Lecture Notes: Designing a Minibinder Against a Bacterial DUF2344 Domain

The most distinctive residue of this site is a phenylalanine in a loop of the target, a DUF2344 domain-containing protein from bacteria. Its flat, greasy ring invites aromatic and nonpolar partners, yet polar and charged residues lie close by, so a binder has to satisfy both. The structures, contacts and binding effects below are all computed estimates, and only experiments could confirm them.

Target sequence: MIDVRTVFEKKGRAKYISHLDLNRFMMRAFRRSGLPIWYTEGFNPHPYVTFALALSLGFESEYEIMDFSLTEGVSFGKVKKILNEILPEGLKIVYVMTPEHSIKDIEKSEFSVEYFTEFPDRLSDEMKKFLERDEITVEKKTKKGMKSIDIKPDIEVYDIQKTDDGKLVFNIKLPAGTQTNLNPALFIQAFSEFSDVKFETGRICRTKILCADGELFK
Starting minibinder, 93 residues: QKEFENPGEYILYIWEKDKDIKKVLQEIAHYFGLSLSIEEQLKEYFDDPEEVEKLLRIFARYGLEKFEDLFEKLDNGELTVEEVIEKIEEIAQ

A model of the two together, with the target as the first chain:
């Protein structure tokens, strides 16, 4: 049995494929591929394909992880070629490799986020003010009422830049993995409630999956 | 060869044969298309066979499709496992 890890992109129209639909699509794709993928045993065998992390509907990614196993040897170049011939526009296998890390080694995700605004300088100043606060509190409803969570210790925002076409772009690292997952939408919502400057959220794209010490997950 | 009205009944059937927590959680993760990181969170949360069986009986009764939105929110980090379980139990009242 040969364990295979792929890195794939999810961009353009493919960002509107839900993670559940992506999983179902990949089951069918592997069945059609002719690749000697390992099937689960038991009463309902299916191709054993796993994704390290899910991606929210409407998000793009440069670094998604899909794992599977082969029952016999196939070159990784051939795996990449066959899969890319089947995948729809917007899904693209970028790397095929032997897994180096366990999914338990994942600690963070990095995203690139775009804001559209008429006032990029003012929005940048609002972002700096927001990030200087002692807490960034998000409210969650439960049966018992509202529950407040401070996300500031868990996030890192950096590389805040204004572009020539009136955008504010930044990177954000957030917890991801087997312990916690923090969606960048929570940060975006909290900032929207804080800021006096109006903006619209544009592209949200996962750029990296990280282990401890900032090592790239692979 | 047994036939099942829905996948939830299938998962309850394999539970009743094997009482294998990890196996049924893997089947749940497969149905909902959960990431492997979330599957591991479920395995850490569920260690009591009584709690597992209660959940599986809800799935068999209401159908897994009823809960697809909740598990999508779990996978994208919007809800925790505990919050999802609380909402499932609320629906099943």

The phenylalanine is the target's Phe43. Around it lie His46 and Tyr48, a nonpolar loop from Phe51 to Leu57, a helix carrying His19, Leu20, Asn23, Arg24 and Met27, and the basic residues Lys141 and Lys143. In the starting design, the binder's Tyr10 and Tyr13 packed on Phe43, His30 met His46, helix 3 ran along the nonpolar loop, and Glu68 paired with Arg24. Each mutant below was compared with the current lead, which at first was this starting design.

Mutant 1. The mutations were Ser35 to Leu and Glu83 to Lys. The pair was predicted to be strongly deleterious, and the starting design remained the current lead. Ser35, in the loop before helix 3, had packed on the target's Leu53, while Glu83, in helix 6, had no steady partner. The mutant gave no reliable predicted complex, so its new contacts cannot be read. Leucine's bulk may have been too much for the place serine had filled, but the two mutations were not separated.

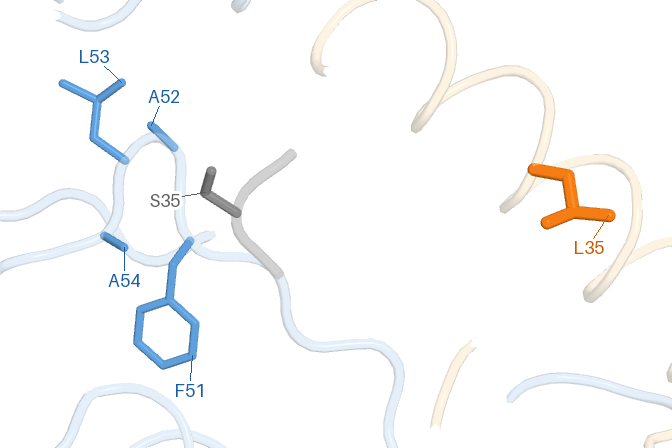
Close-up of Ser35 to Leu, the mutant laid onto the starting design's pose, with the old side chain gray, the new one orange and target residues Phe51, Ala52, Leu53 and Ala54 blue. The close-ups each come from a single predicted structure, whose polar contacts are dashed; only those that persist from model to model count as bonds in the text.

Mutant 2. Lys17 was changed to Pro in helix 1, and Leu34 to His in the loop before helix 3. This was expected to be a far weaker binder, and the current lead did not change. Lys17 had no steady contact with the target, and Leu34 only brushed His19. Again the prediction settled on no trustworthy complex. Proline often disrupts a helix, so the damage may have been to the binder's own fold, although the change at Leu34 could have contributed.

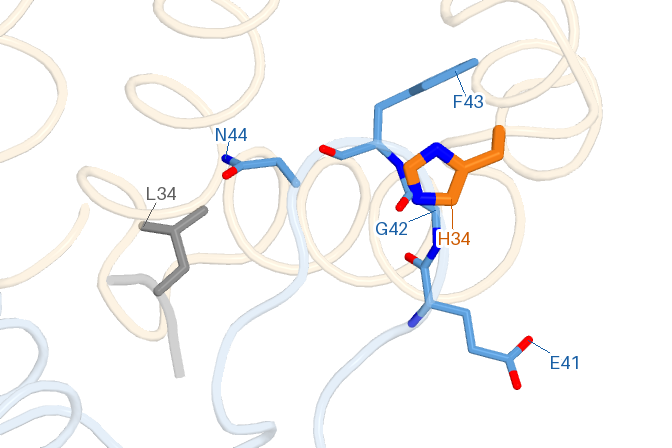
Close-up of Leu34 to His, the mutant laid onto the starting design's pose, with target residues Glu41, Gly42, Phe43 and Asn44.

Mutant 3. The mutations were Lys2 to Pro and Ser35 to Ala. Together they were favored by the calculation, and this mutant became the current lead. Position 2, in the loop at the start of the chain, had no steady contact before or after. Ala35 kept the packing on Leu53 and added Phe51 and Ala54. Elsewhere, the binder's Pro7 now packed on Phe43 and Ser37 on Leu53. A plausible reason is that a small nonpolar side chain suits this nonpolar stretch better than serine's hydroxyl.

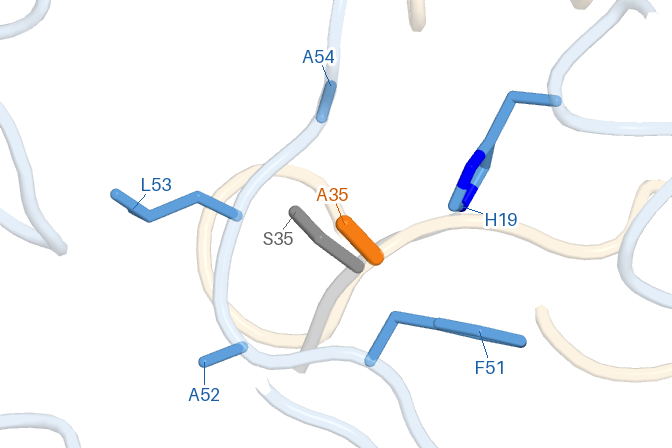
Close-up of Ser35 to Ala, with target residues His19, Phe51, Ala52, Leu53 and Ala54.

Mutant 4. Phe4 became Leu and Tyr10 became Phe. The double mutant was predicted to impair binding, so the current lead stayed. Phe4, in the loop at the start of the chain, and Tyr10, in helix 1, had both packed on the target's Phe43. Neither replacement held a steady contact, and Ser37 also lost its packing on Leu53. Leucine has no aromatic ring to offer Phe43, which may explain part of the loss. Phe10 did keep a ring, and the contacts do not show why it let go.

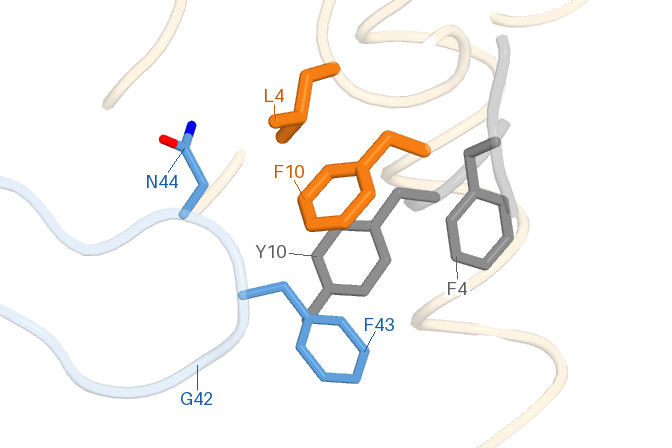
Close-up of Tyr10 to Phe and Phe4 to Leu, with target residues Gly42, Phe43 and Asn44.

Mutant 5. Here Phe4 was changed to His and Asn6 to His, both in the opening loop. The result was a poorer predicted binder, and the current lead was kept. Phe4 had packed on Phe43, whereas His4 only grazed it. Position 6 touched Phe43 lightly with either residue. Histidine is aromatic but smaller and more polar than phenylalanine, so it probably made a less suitable partner for a greasy ring.

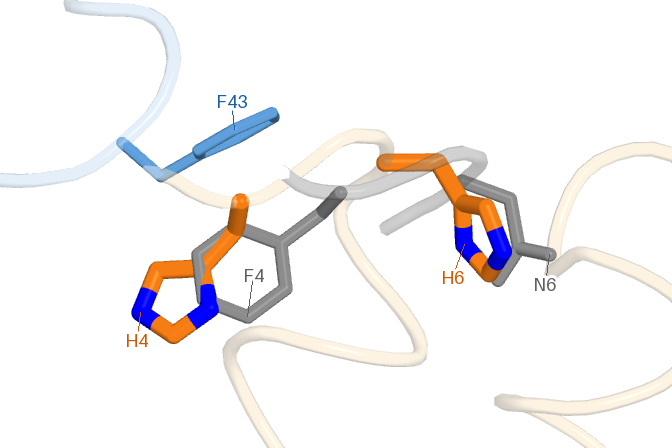
Close-up of Phe4 to His and Asn6 to His, with target residue Phe43.

Mutant 6. The mutations were Pro7 to Leu, at the start of helix 1, and Gly33 to Tyr, in the loop before helix 3. This pair was disfavored by the calculation, and the current lead held. Leu7 still packed on Phe43. Tyr33 kept the backbone hydrogen bond to His19 and added packing on Leu20, Asn23 and Met27. An unfavorable closeness between the binder's Glu72 and the target's Asp21, both negative, also disappeared. These contacts look better rather than worse, so they do not explain the result.

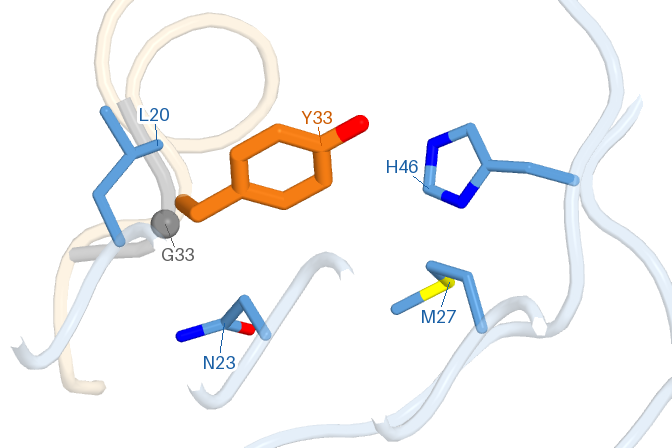
Close-up of Gly33 to Tyr, with target residues Leu20, Asn23, Met27 and His46.

Mutant 7. Gly33 was changed to Leu and Thr80, in a loop, to Lys. The combination was predicted to be strongly deleterious, leaving the current lead in place. Gly33 had made a backbone hydrogen bond to His19, and Thr80 had just touched Lys141. No dependable complex was predicted for the mutant. One possible reason is charge, since Lys80 would have brought a positive group towards the positive Lys141. The share owed to Leu33 remains unknown.

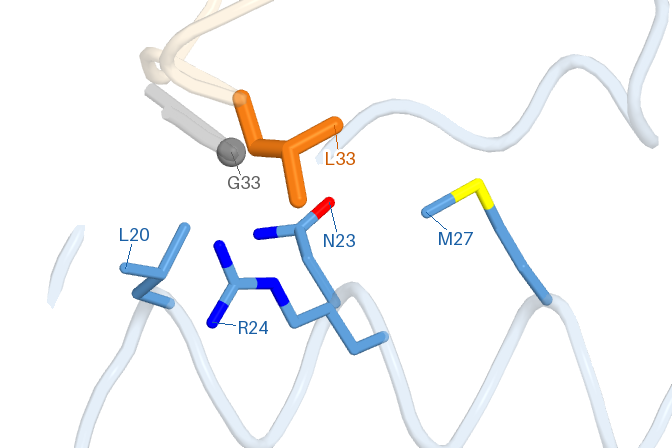
Close-up of Gly33 to Leu, with target residues Leu20, Asn23, Arg24 and Met27.

Mutant 8. Phe4 was changed to Met, and Glu68, in helix 5, to Asn. It was expected to be a weaker binder, and the current lead stood. Met4 lost the packing on Phe43 and only skimmed Asn44. Asn68 packed on Leu20 but gave up the salt bridge with Arg24. Ser37 lost Leu53, and Glu72 lost both its packing on Leu20 and its unfavorable closeness to Asp21. Asparagine carries no charge to pair with arginine, which probably contributed, though Met4 may have mattered as well.

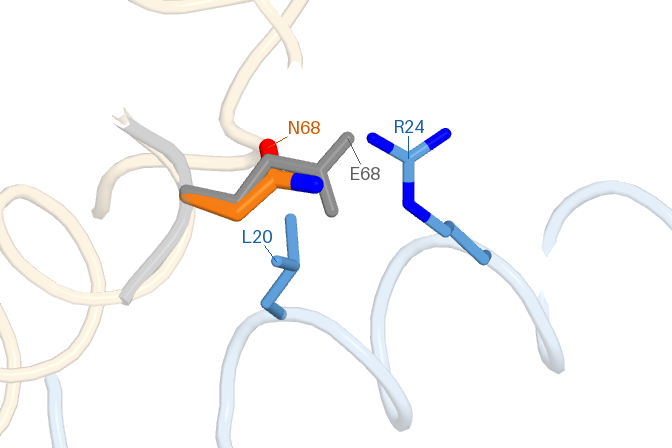
Close-up of Glu68 to Asn, with target residues Leu20 and Arg24.

Mutant 9. The mutations were Ser37 to Asn, in helix 3, and Asp75 to Met, in helix 5. The pair was predicted to improve binding greatly, and it became the current lead. Asn37 kept the backbone hydrogen bond with Ala52 and the packing on Leu53, while its side chain bonded to the backbone of Ala54 instead of Ala52. Met75 packed on His19 and Ala54, as Asp75 had. His30 gained a backbone hydrogen bond to Asn23 and packing on Met27, and Leu36 gained Ala52, while Tyr45 lost a backbone hydrogen bond to Lys143. Nonpolar methionine probably suits Ala54 better than charged aspartate, but the gain cannot be divided between the two mutations.

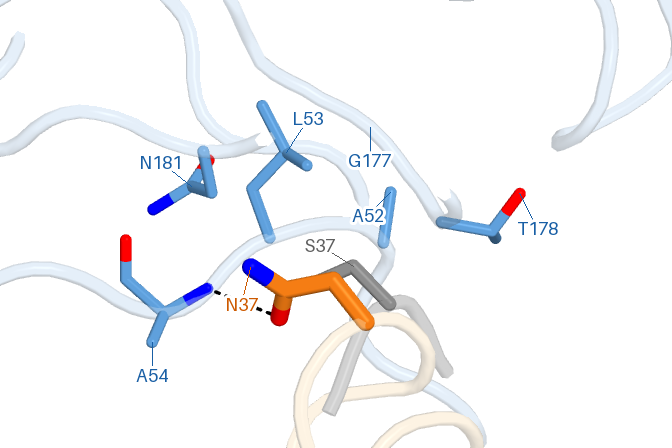
Close-up of Ser37 to Asn, with target residues Ala52, Leu53, Ala54, Gly177, Thr178 and Asn181.

Mutant 10. Phe4 was changed to Lys, and Tyr31, in helix 2, to Phe. The calculation judged this pair neutral, and the current lead was retained. Lys4 packed on Asn44 instead of Phe43, and position 31 brushed Leu20 and Arg24 as before. Tyr13 gained packing on Phe43, while Asp47 lost a salt bridge with Lys143 and Asn76 lost its packing on Leu57. The aromatic contact gained through Tyr13 may have offset the one lost at Phe4.

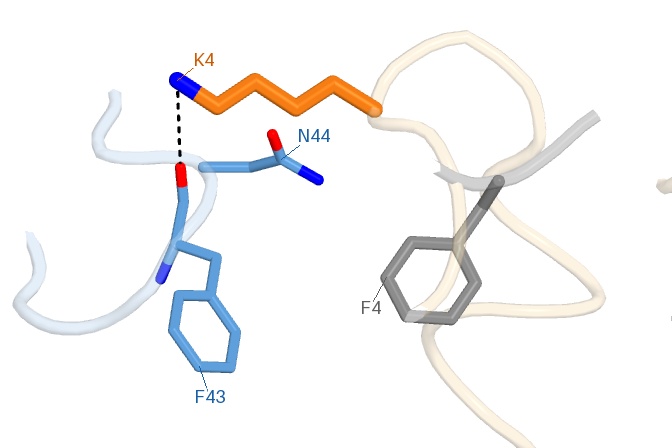
Close-up of Phe4 to Lys, the old binder laid onto the new pose, with target residues Phe43 and Asn44.

Mutant 11. Glu27 became Tyr in helix 2, and Glu40 became Asp in helix 3. This was a poorer predicted binder, so the current lead was unchanged. Tyr27 lightly touched Phe43 where Glu27 had lightly touched His46, and Asp40 still packed on Thr178. The larger changes came elsewhere. His30 lost its backbone hydrogen bond to Asn23 and its packing on Met27, turning to Thr40 and Tyr48, and Asn76 lost a hydrogen bond to the backbone of Leu57. Those lost hydrogen bonds are the likeliest cost.

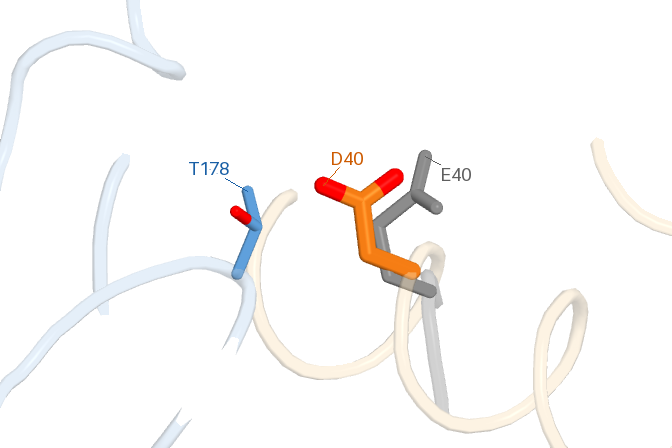
Close-up of Glu40 to Asp, with target residue Thr178.

Mutant 12. The mutations were Met75 to Ile and Glu83 to Tyr. The calculation disfavored them, and the current lead remained. Ile75 kept His19 but lost Ala54. Tyr83 packed on Lys141, as Glu83 had, and also on Thr142. Lys23 gained a hydrogen bond to the backbone of Glu41, and Asn37 gained packing on Gly177 and Thr178 but lost its bond to the backbone of Ala54. Leu36 and Ile38 lost Ala52 and Ala54 respectively. Isoleucine is shorter than methionine and may not have reached as far.

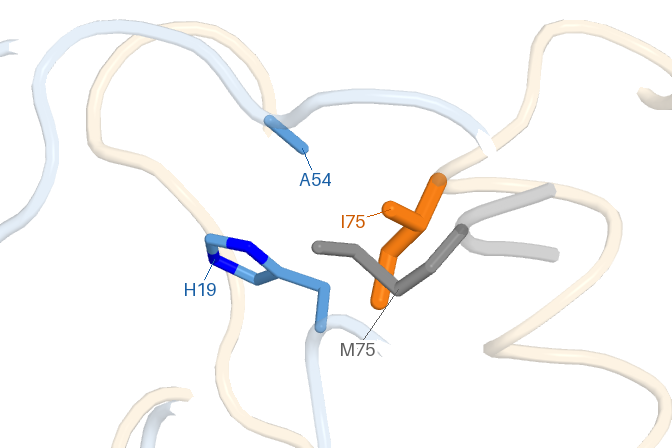
Close-up of Met75 to Ile, with target residues His19 and Ala54.

Mutant 13. Asp18 was changed to Glu in helix 1 and Asn37 to Met in helix 3. The pair was expected to be a stronger binder and became the current lead. Position 18 had no steady contact either way. Met37 kept the backbone hydrogen bond with Ala52 and gave up the side-chain bond to Ala54, but packed on Leu53, Ala54, Gly177 and Asn181. Tyr13 gained Phe43, while Leu36 lost Ala52 and Ile38 lost Ala54. A longer, nonpolar side chain probably suits this mostly nonpolar surface.

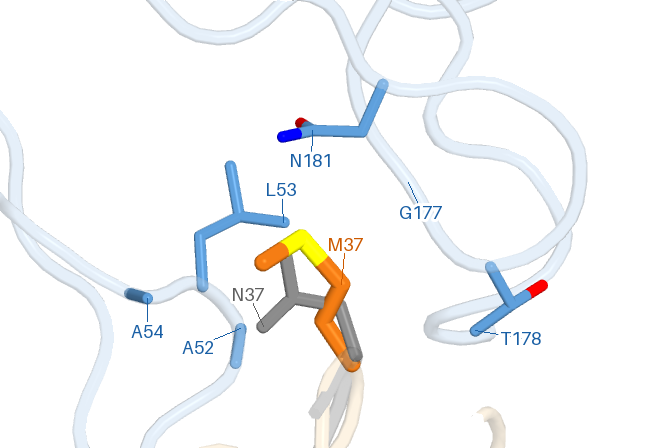
Close-up of Asn37 to Met, with target residues Ala52, Leu53, Ala54, Gly177, Thr178 and Asn181.

Mutant 14. His30 was changed to Gln in helix 2, and Asp47 to Lys in a loop. This was predicted to impair binding, and the current lead stayed. His30 had made a backbone hydrogen bond to Asn23, a hydrogen bond to His46, and packing on Met27 and His46. Gln30 packed only on Tyr48. Position 47 had no steady contact before or after. Pro7 gained Phe43, Gly33 a backbone hydrogen bond to His19, and Met37 Ile103, while Gln1 and Tyr13 lost Phe43 and Met37 lost Asn181. The lost hydrogen bonds at position 30 are a reasonable explanation.

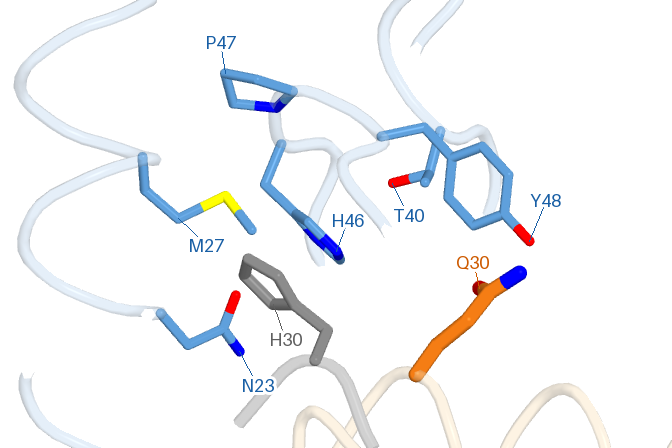
Close-up of His30 to Gln, with target residues Asn23, Met27, Thr40, His46, Pro47 and Tyr48.

Mutant 15. Glu27 was changed to Lys and Glu82, in helix 6, to Met. The outcome was a weaker predicted binder, and the current lead was not replaced. Glu27 had hydrogen-bonded to His46, and Lys27 found no steady partner. Met82 still packed on Lys143 and added Thr142. Pro7 gained Phe43 as Gln1 and Tyr13 lost it, and His30 gave up its backbone bond to Asn23 for packing on Thr40 and Tyr48. Replacing a negative residue beside positive Lys143 with a neutral one may have cost some attraction.

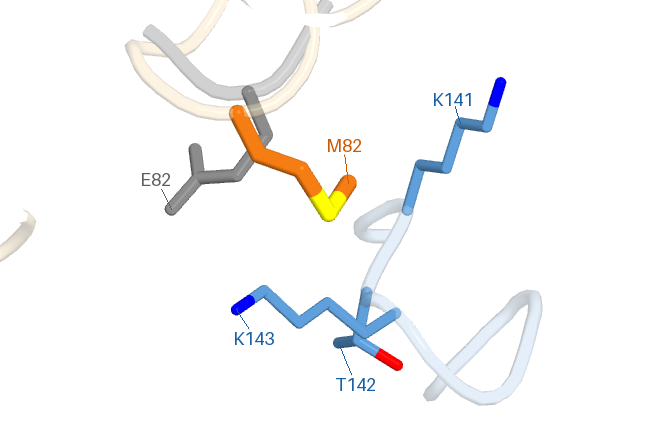
Close-up of Glu82 to Met, with target residues Lys141, Thr142 and Lys143.

The overall best was therefore mutant 13, predicted to be a far stronger binder than the starting design. It carried Pro2, Glu18, Ala35, Met37 and Met75.

Final design: QPEFENPGEYILYIWEKEKDIKKVLQEIAHYFGLALMIEEQLKEYFDDPEEVEKLLRIFARYGLEKFEDLFEKLMNGELTVEEVIEKIEEIAQ

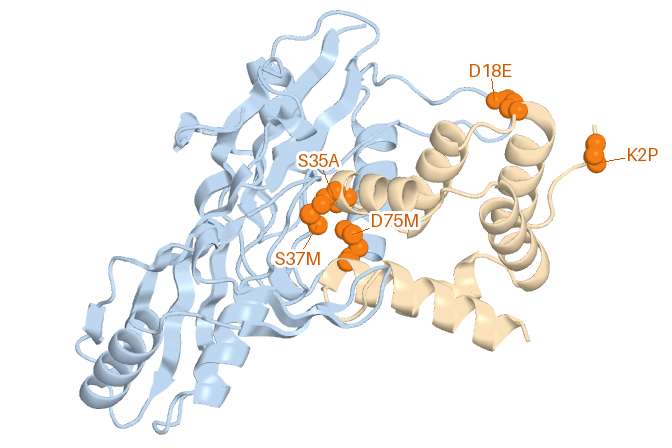
The whole final complex, with the target pale blue, the binder pale orange and the side chains that differ from the starting design shown as orange spheres.

What does this target want from a binder? Around Phe43, the predictions favor aromatic side chains at positions 4, 10 and 13. Leucine, histidine and methionine at position 4 all appeared in weaker mutants, though lysine came out neutral alongside another mutation, so Phe4 is helpful rather than proven essential. Against the nonpolar loop, they favor small, nonpolar alanine at 35 and methionine at 37 and 75; leucine at 35 and isoleucine at 75 appeared in disfavored pairs. Position 30 is best left as histidine, facing Asn23, Met27 and His46. Acidic residues suit position 68 beside Arg24, position 27 beside His46, and positions 82, 83 and 86 beside Lys141 and Lys143. Glycine is the safer choice at 33, since both larger residues tried there came in losing pairs. It also seems wise to avoid proline within helix 1 and added positive charge near the target's lysines. Because every mutant combined two mutations, these remain preferences to test one at a time.